Engineer: The target is Immunity protein 50 from Flavobacteriales.

Target sequence: MRMKFVDLFEHAIKLGFKTIPVEEQYYKMTFETNDSLNIEISFPNDTIDEDLGDNVNIDWDYRIKNKENVEIHREWFDYYSGNAKTKIENMQSDIFIYINNFANSKFKIIQRSALSLFGVKFFKYKELIFE

Starting minibinder sequence: ERSRLDANSRPVPVRDAAGRPRLLVLTAMTIDRDDDGRVTTRPSFALVDADGRETEVSLDEAIAALLRR

Folding the sequences together gives this model.
């Protein structure tokens, strides 16, 4: 039996995620971590399955905001490889992992640099790492 | 295969090959996972002119622009 996006939505609700106004094709949810970070997550609902051909990009994203509602980190995930079924399954697997790690505070955010020249660091960015 | 976008980096003032002032920006961090489970990350860069037009550049071109400063 193939997992559906509604199963991920219901799983997140059981973990304590709260819904926010939904778009036609996306679930949108929030979660406040133990460290007072606000996670906003957006992923497809099951209507997106019926609109996809094998060449269509599908995506999801999350944002992390501090207690002052300032976004401190964001990641966006696109799925390019394989047919639509494979893209959806890989996306669903990733979303499940992220939701669980967010709800259990099993992550940290580190600062990295995209380019270093002669010890000088350029283009600092933040990366989320699961613990 | 999938990719991630990270838009939180600050642009760097540089000069293009013609010596014109531009902003060098990080447009994306791409994550590629091969069949063996190896993960590689690859930055993507662009030069932005005064009109806001972006021109994608290679890593080598980004480095050259930084060195021309």
């Amino acid at each position: 039996m193939r997992m559906k996006f509604v199963d991920l939505f219901e799983h997140a609700i059981k973990l304590g995620f709260k819904t926010i106004p939904v778009e036609e094709q996306y679930y949108k949810m929030t979660f406040e971590t133990n460290d007072s970070l606000n996670i906003e997550i957006s992923f497809p609902n099951d209507t997106i399955d019926e609109d996809l051909g094998d060449n269509v990009n599908i995506d999801w994203d999350y944002r992390i905001k501090n207690k002052e509602n300032v976004e401190i980190h964001r990641e966006w995930f696109d799925y390019y490889s394989g047919n639509a079924k494979t893209k959806i399954e890989n996306m669903q697997s990733d979303i499940f992992i992220y939701i669980n790690n967010f709800a259990n505070s099993k992550f940290k955010i580190i600062q990295r640099s995209a380019l270093s020249l002669f010890g000088v660091k350029f283009f600092k960015y933040k990366e989320l790492i699961f613990e | 295969e999938r990719s991630r976008l990270d838009a939180n980096s600050r642009p760097v003032p540089v000069r293009d090959a013609a010596g014109r002032p531009r902003l060098l920006v990080l447009t994306a961090m791409t994550i590629d996972r091969d069949d063996d489970g190896r993960v590689t990350t690859r930055p993507s860069f662009a030069l932005v002119d005064a009109d806001g037009r972006e021109t994608e550049v290679s890593l080598d071109e980004a480095i050259a622009a930084l060195l021309r400063r």

Analyst: All structures and effects on binding discussed here are computed, not measured.

Engineer: Binder Leu26, in strand 3, rests against target Ala114 and Phe123. What does L26E do?

Analyst: The variant ranks lower than the starting sequence and has no reliably predicted pose. Glutamate probably suits this nonpolar patch poorly, since burying a charge costs favorable interactions with water.

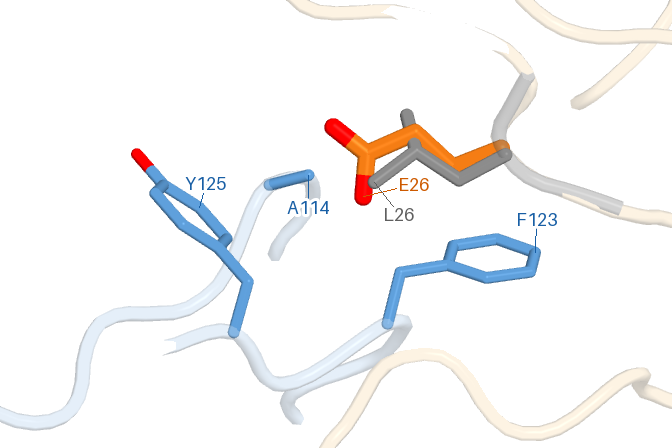
L26E is overlaid on the parent's pose near target Ala114, Phe123 and Tyr125, with the old side chain gray, the new one orange and target residues blue. Only one of the repeated predictions is pictured each time, with dashes for its possible hydrogen bonds; only those that persist from model to model count as bonds in the text.

Engineer: What about V12M in strand 2, where the binder's valine touches target Phe122 and Phe123?

Analyst: Predicted binding is essentially unchanged, so the parent sequence stays. Methionine meets the same rings, and its extra length apparently adds little.

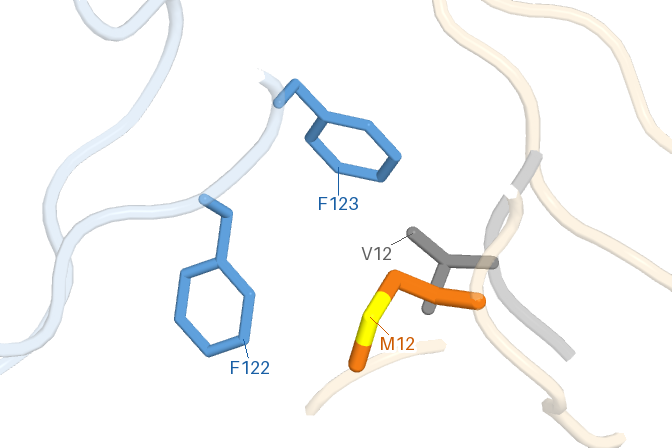
V12M is shown beside target Phe122 and Phe123.

Engineer: In strand 1, binder Glu1 hydrogen-bonds to target Ser81. How does E1M fare?

Analyst: The modelled interface improves, and this variant becomes the parent sequence. Met1 gives up the Ser81 bonds and lies against target Phe77, while binder Phe45 and Leu66 lose contact with target Leu115. Covering an aromatic ring may be worth more here than polar bonds that compete with water.

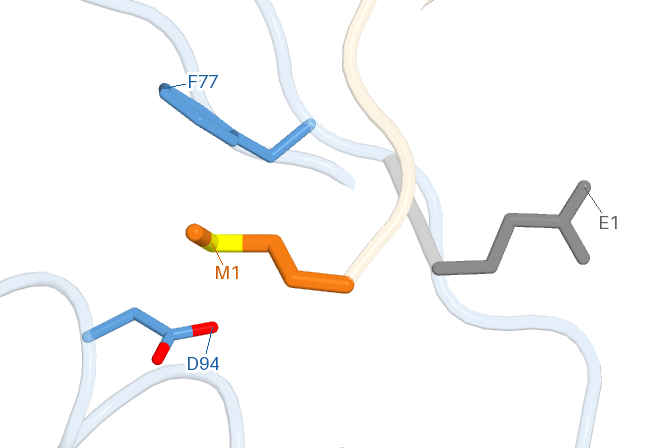
E1M is shown near target Phe77 and Asp94, with the old binder overlaid on the new pose.

Engineer: Leu59, in the binder's helix, only grazes target Leu115. What happens with L59I?

Analyst: It ranks about level with the parent sequence and is not kept. Isoleucine makes fuller contact with Leu115, but that seems too small a difference to matter.

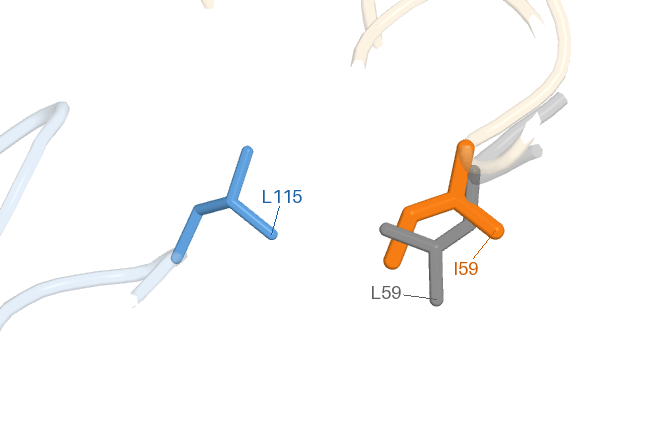
L59I is shown beside target Leu115.

Engineer: Binder Leu24, in strand 3, sits against target Phe123. What comes of L24E?

Analyst: It is predicted to weaken binding greatly, and the binder cannot be placed with confidence. The likely cause is that a carboxylate replaces a hydrophobic partner of the phenyl ring.

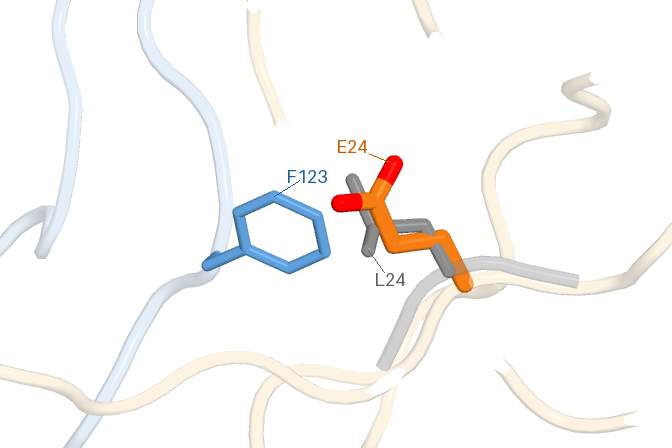
L24E is overlaid on the parent's pose beside target Phe123.

Engineer: And L24P, at that same contact with target Phe123?

Analyst: That variant is a poorer predicted binder. Proline still touches Phe123, but the pose shifts. Binder residues 30 to 32 pick up contacts with target Phe77, Asp78 and Tyr80, while strand 1 loses contacts with target Glu75, Phe77 and Asp78. Proline's constrained backbone may distort strand 3, so being nonpolar seems insufficient here.

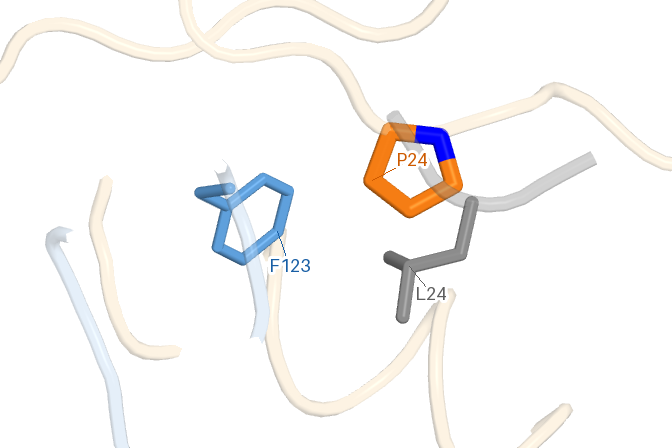
L24P is shown with target Phe123.

Engineer: Ser9, in a binder loop, touches target Phe123 and Lys124. How does S9M compare?

Analyst: It ranks lower. Methionine keeps both neighbors and also reaches target Tyr125. Contacts elsewhere are both gained and lost, with binder Leu5 leaving target Glu75, for example. These changes give no clear explanation for the decline.

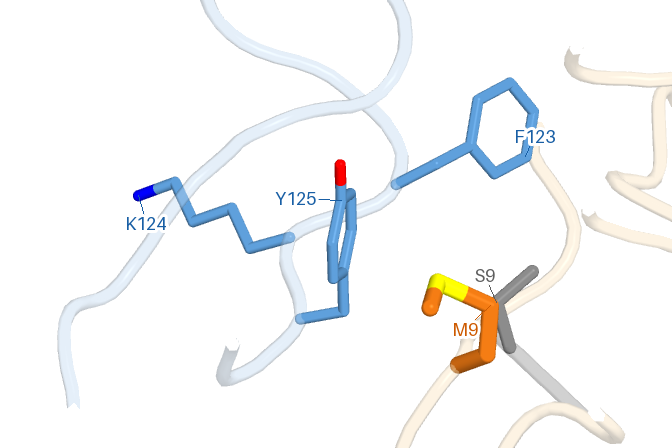
S9M is shown near target Phe123, Lys124 and Tyr125, with the old binder overlaid on the new pose.

Engineer: Binder Arg4, in strand 1, lies against target Trp76, and their backbones hydrogen-bond. What does R4L do?

Analyst: The modelled interface deteriorates sharply, leaving no dependable pose. Leucine could in principle make the same backbone bond, so the side chain probably matters too. Arginine's charge may suit a target strand bearing Glu75 and Asp78.

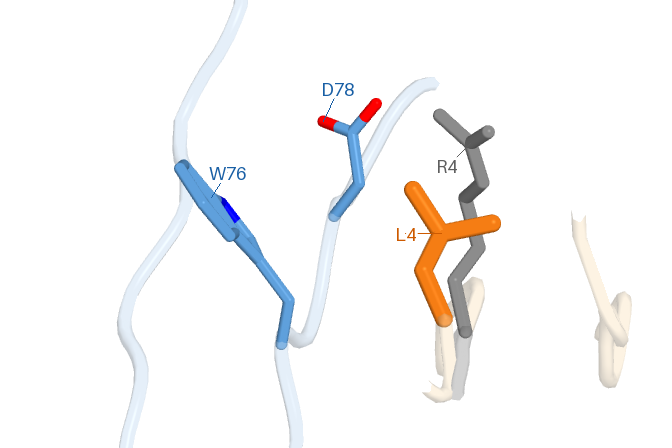
R4L is shown with target Trp76 and Asp78.

Engineer: What if that partner of target Trp76 becomes proline, in R4P?

Analyst: This variant ranks far lower, also without a trustworthy pose. Proline removes the positive charge, as leucine does, and its missing amide hydrogen could further hinder strand pairing.

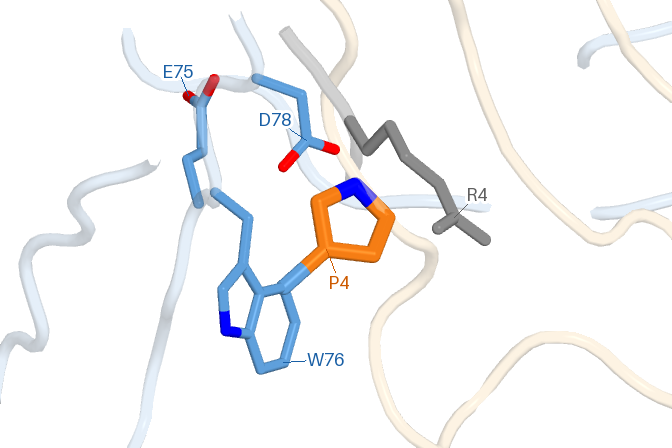
R4P is shown with target Glu75, Trp76 and Asp78.

Engineer: Next door, binder Ser3 hydrogen-bonds to target Glu75 and nestles against it and Phe77. What about S3E?

Analyst: Binding is predicted to be much weaker, and no convincing pose emerges. A longer, negative side chain would plausibly crowd this spot and repel Glu75.

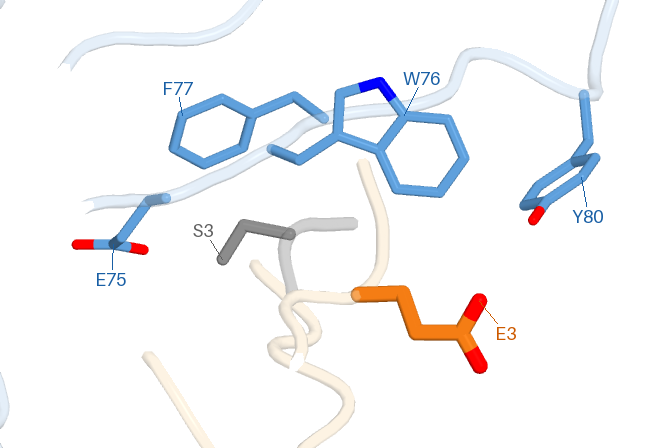
S3E is shown among target Glu75, Trp76, Phe77 and Tyr80.

Engineer: Binder Met29, in strand 3, contacts target Tyr125. What is the effect of M29I?

Analyst: The substitution is predicted to strengthen binding and joins E1M in the parent sequence. Isoleucine keeps the Tyr125 contact. Binder Arg4 gains a salt bridge to target Asp78, and binder Phe45 and Leu59 meet target Leu115 as binder Ile63 leaves it. Beta-branched residues favor strands, so isoleucine may steady this part of the sheet.

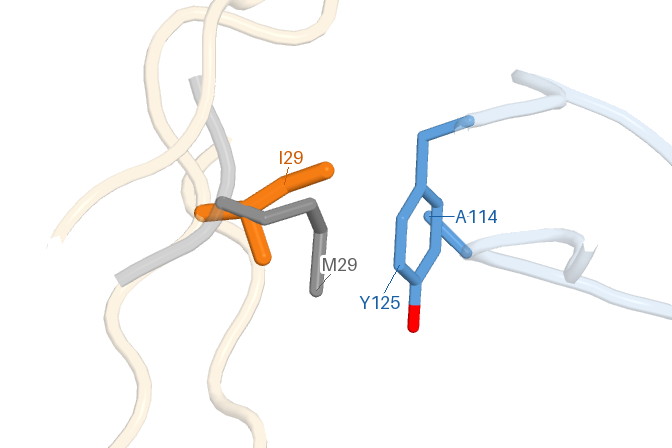
M29I is shown beside target Ala114 and Tyr125.

Engineer: In strand 4, binder Phe45 now spans target Leu115 and Phe123. How does F45V do?

Analyst: The modelled interface deteriorates. Valine reaches only Phe123. Binder Val12 also loses that ring, and binder Leu59 and Leu66 lose target Leu115, although binder Ile63 regains it. Phenylalanine's bulk probably holds this hydrophobic cluster together.

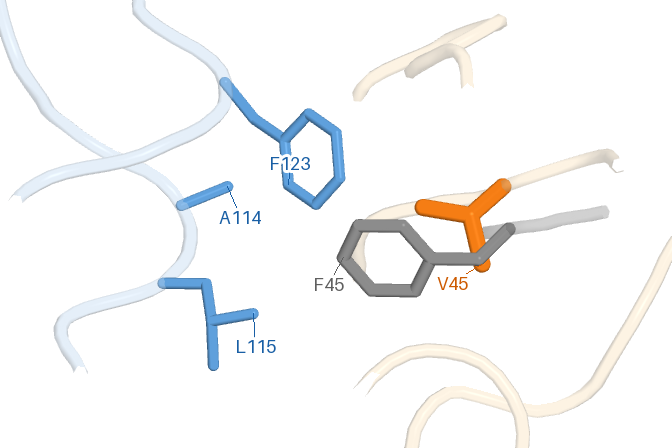
F45V is shown with target Ala114, Leu115 and Phe123.

Engineer: Binder Leu5, in strand 1, leans on target Glu75 and Tyr125. Where does L5N rank?

Analyst: Far below the parent sequence. Asparagine trades those contacts for a hydrogen bond to the backbone of target Lys126. Salt bridges from binder Arg4 and Arg33 to target Asp78 and Glu75, respectively, also disappear. The new bond apparently cannot repay the lost packing and charge pairing.

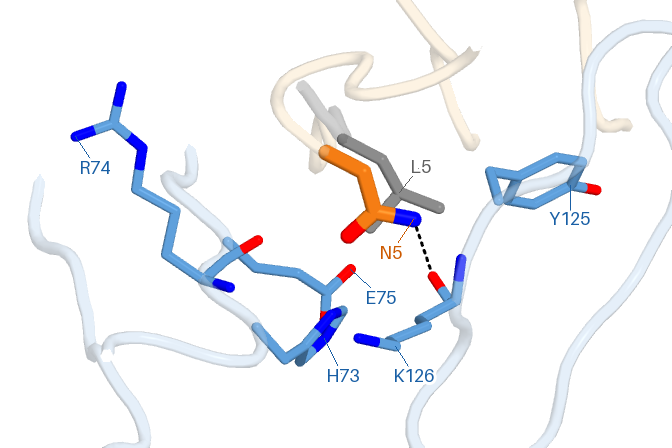
L5N is shown with target His73, Arg74, Glu75, Tyr125 and Lys126.

Engineer: Binder Leu24 still touches target Phe123. What does L24E do with M29I present?

Analyst: It again gives a much poorer predicted binder with no reliable placement. A charge beside Phe123 seems just as unwelcome in this background.

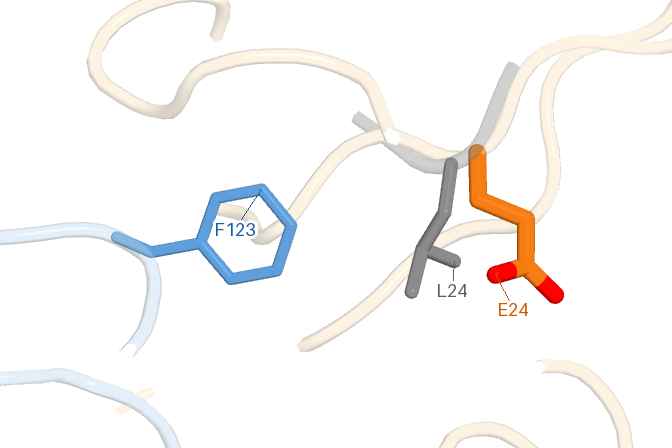
L24E is overlaid on the current parent's pose near target Phe123.

Engineer: Binder Met1 now contacts target Phe77, Asp94 and Tyr98. What follows from M1L?

Analyst: Predicted binding weakens, so methionine stays. Leucine keeps Phe77 and Asp94 but touches target Tyr79 instead of Tyr98. Methionine's longer, flexible nonpolar chain may fit this site better than a branched one.

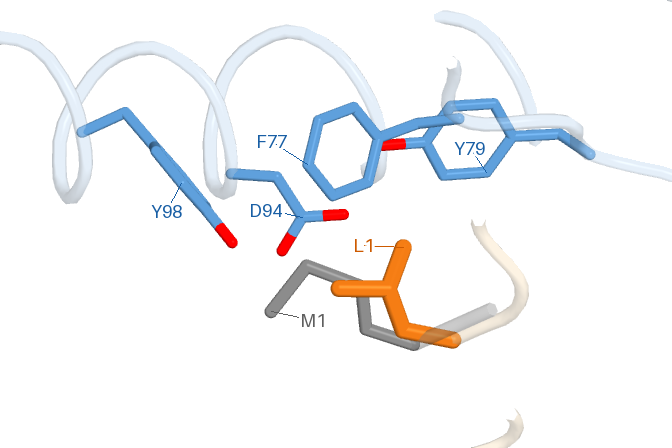
M1L is shown among target Phe77, Tyr79, Asp94 and Tyr98.

Engineer: Binder Thr41, in strand 4, only brushes target Tyr125 and Glu127. What about T41R?

Analyst: The variant ranks higher and becomes the parent sequence. Arginine forms a salt bridge with target Glu127 and lies against target Arg112, despite their like charges. Among other shifts, binder Asp6 is no longer close to the like charge of target Glu71, and binder Arg4 loses its bridge to target Asp78. The new pairing with Glu127 plausibly outweighs the costs.

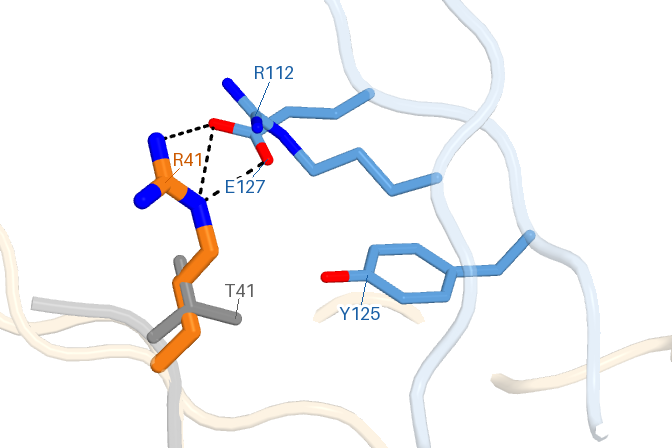
T41R is shown with target Arg112, Tyr125 and Glu127.

Engineer: Which variant ranks highest overall?

Analyst: The one carrying E1M, M29I and T41R. It ranks far above the start, and its interface is predicted with confidence.

Its sequence: MRSRLDANSRPVPVRDAAGRPRLLVLTAITIDRDDDGRVTRRPSFALVDADGRETEVSLDEAIAALLRR

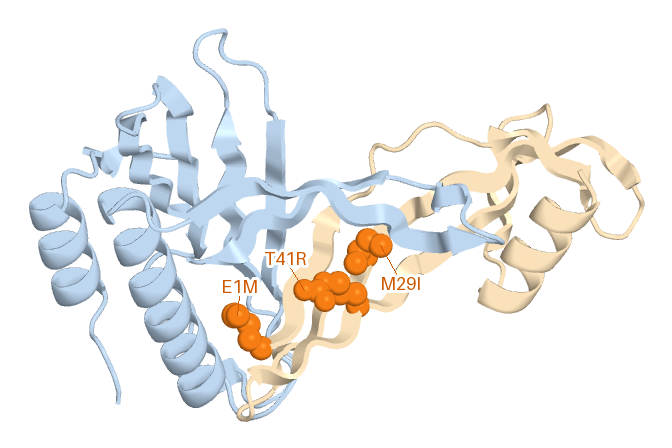
The whole complex shows the target in pale blue and the binder in pale orange, with side chains that differ from the start as orange spheres.

Engineer: What does this target want from a binder?

Analyst: The predictions favor hydrophobic cover for target Phe123 and its neighbors, with leucines at binder positions 24 and 26 and a bulky phenylalanine at 45. Binder Val12, Ile63 and Leu66 extend that cover across target Phe123, Leu115, Leu117 and Phe122. Against target Tyr125, they favor leucine at 5 and isoleucine at 29, with arginine at 41 reaching target Glu127.

Along the target strand from Glu75 to Asp78, they favor backbone pairing with binder strand 1. That strand does best with a flexible methionine at 1, a small hydrogen-bonding serine at 3 and arginine at 4.

They disfavor glutamate at binder positions 3, 24 and 26, proline at 4 and 24, leucine at 1 and 4, asparagine at 5 and a smaller valine at 45. Extra contact alone does not assure better predicted binding, since isoleucine at 59 is neutral and methionine at 9 ranks below serine.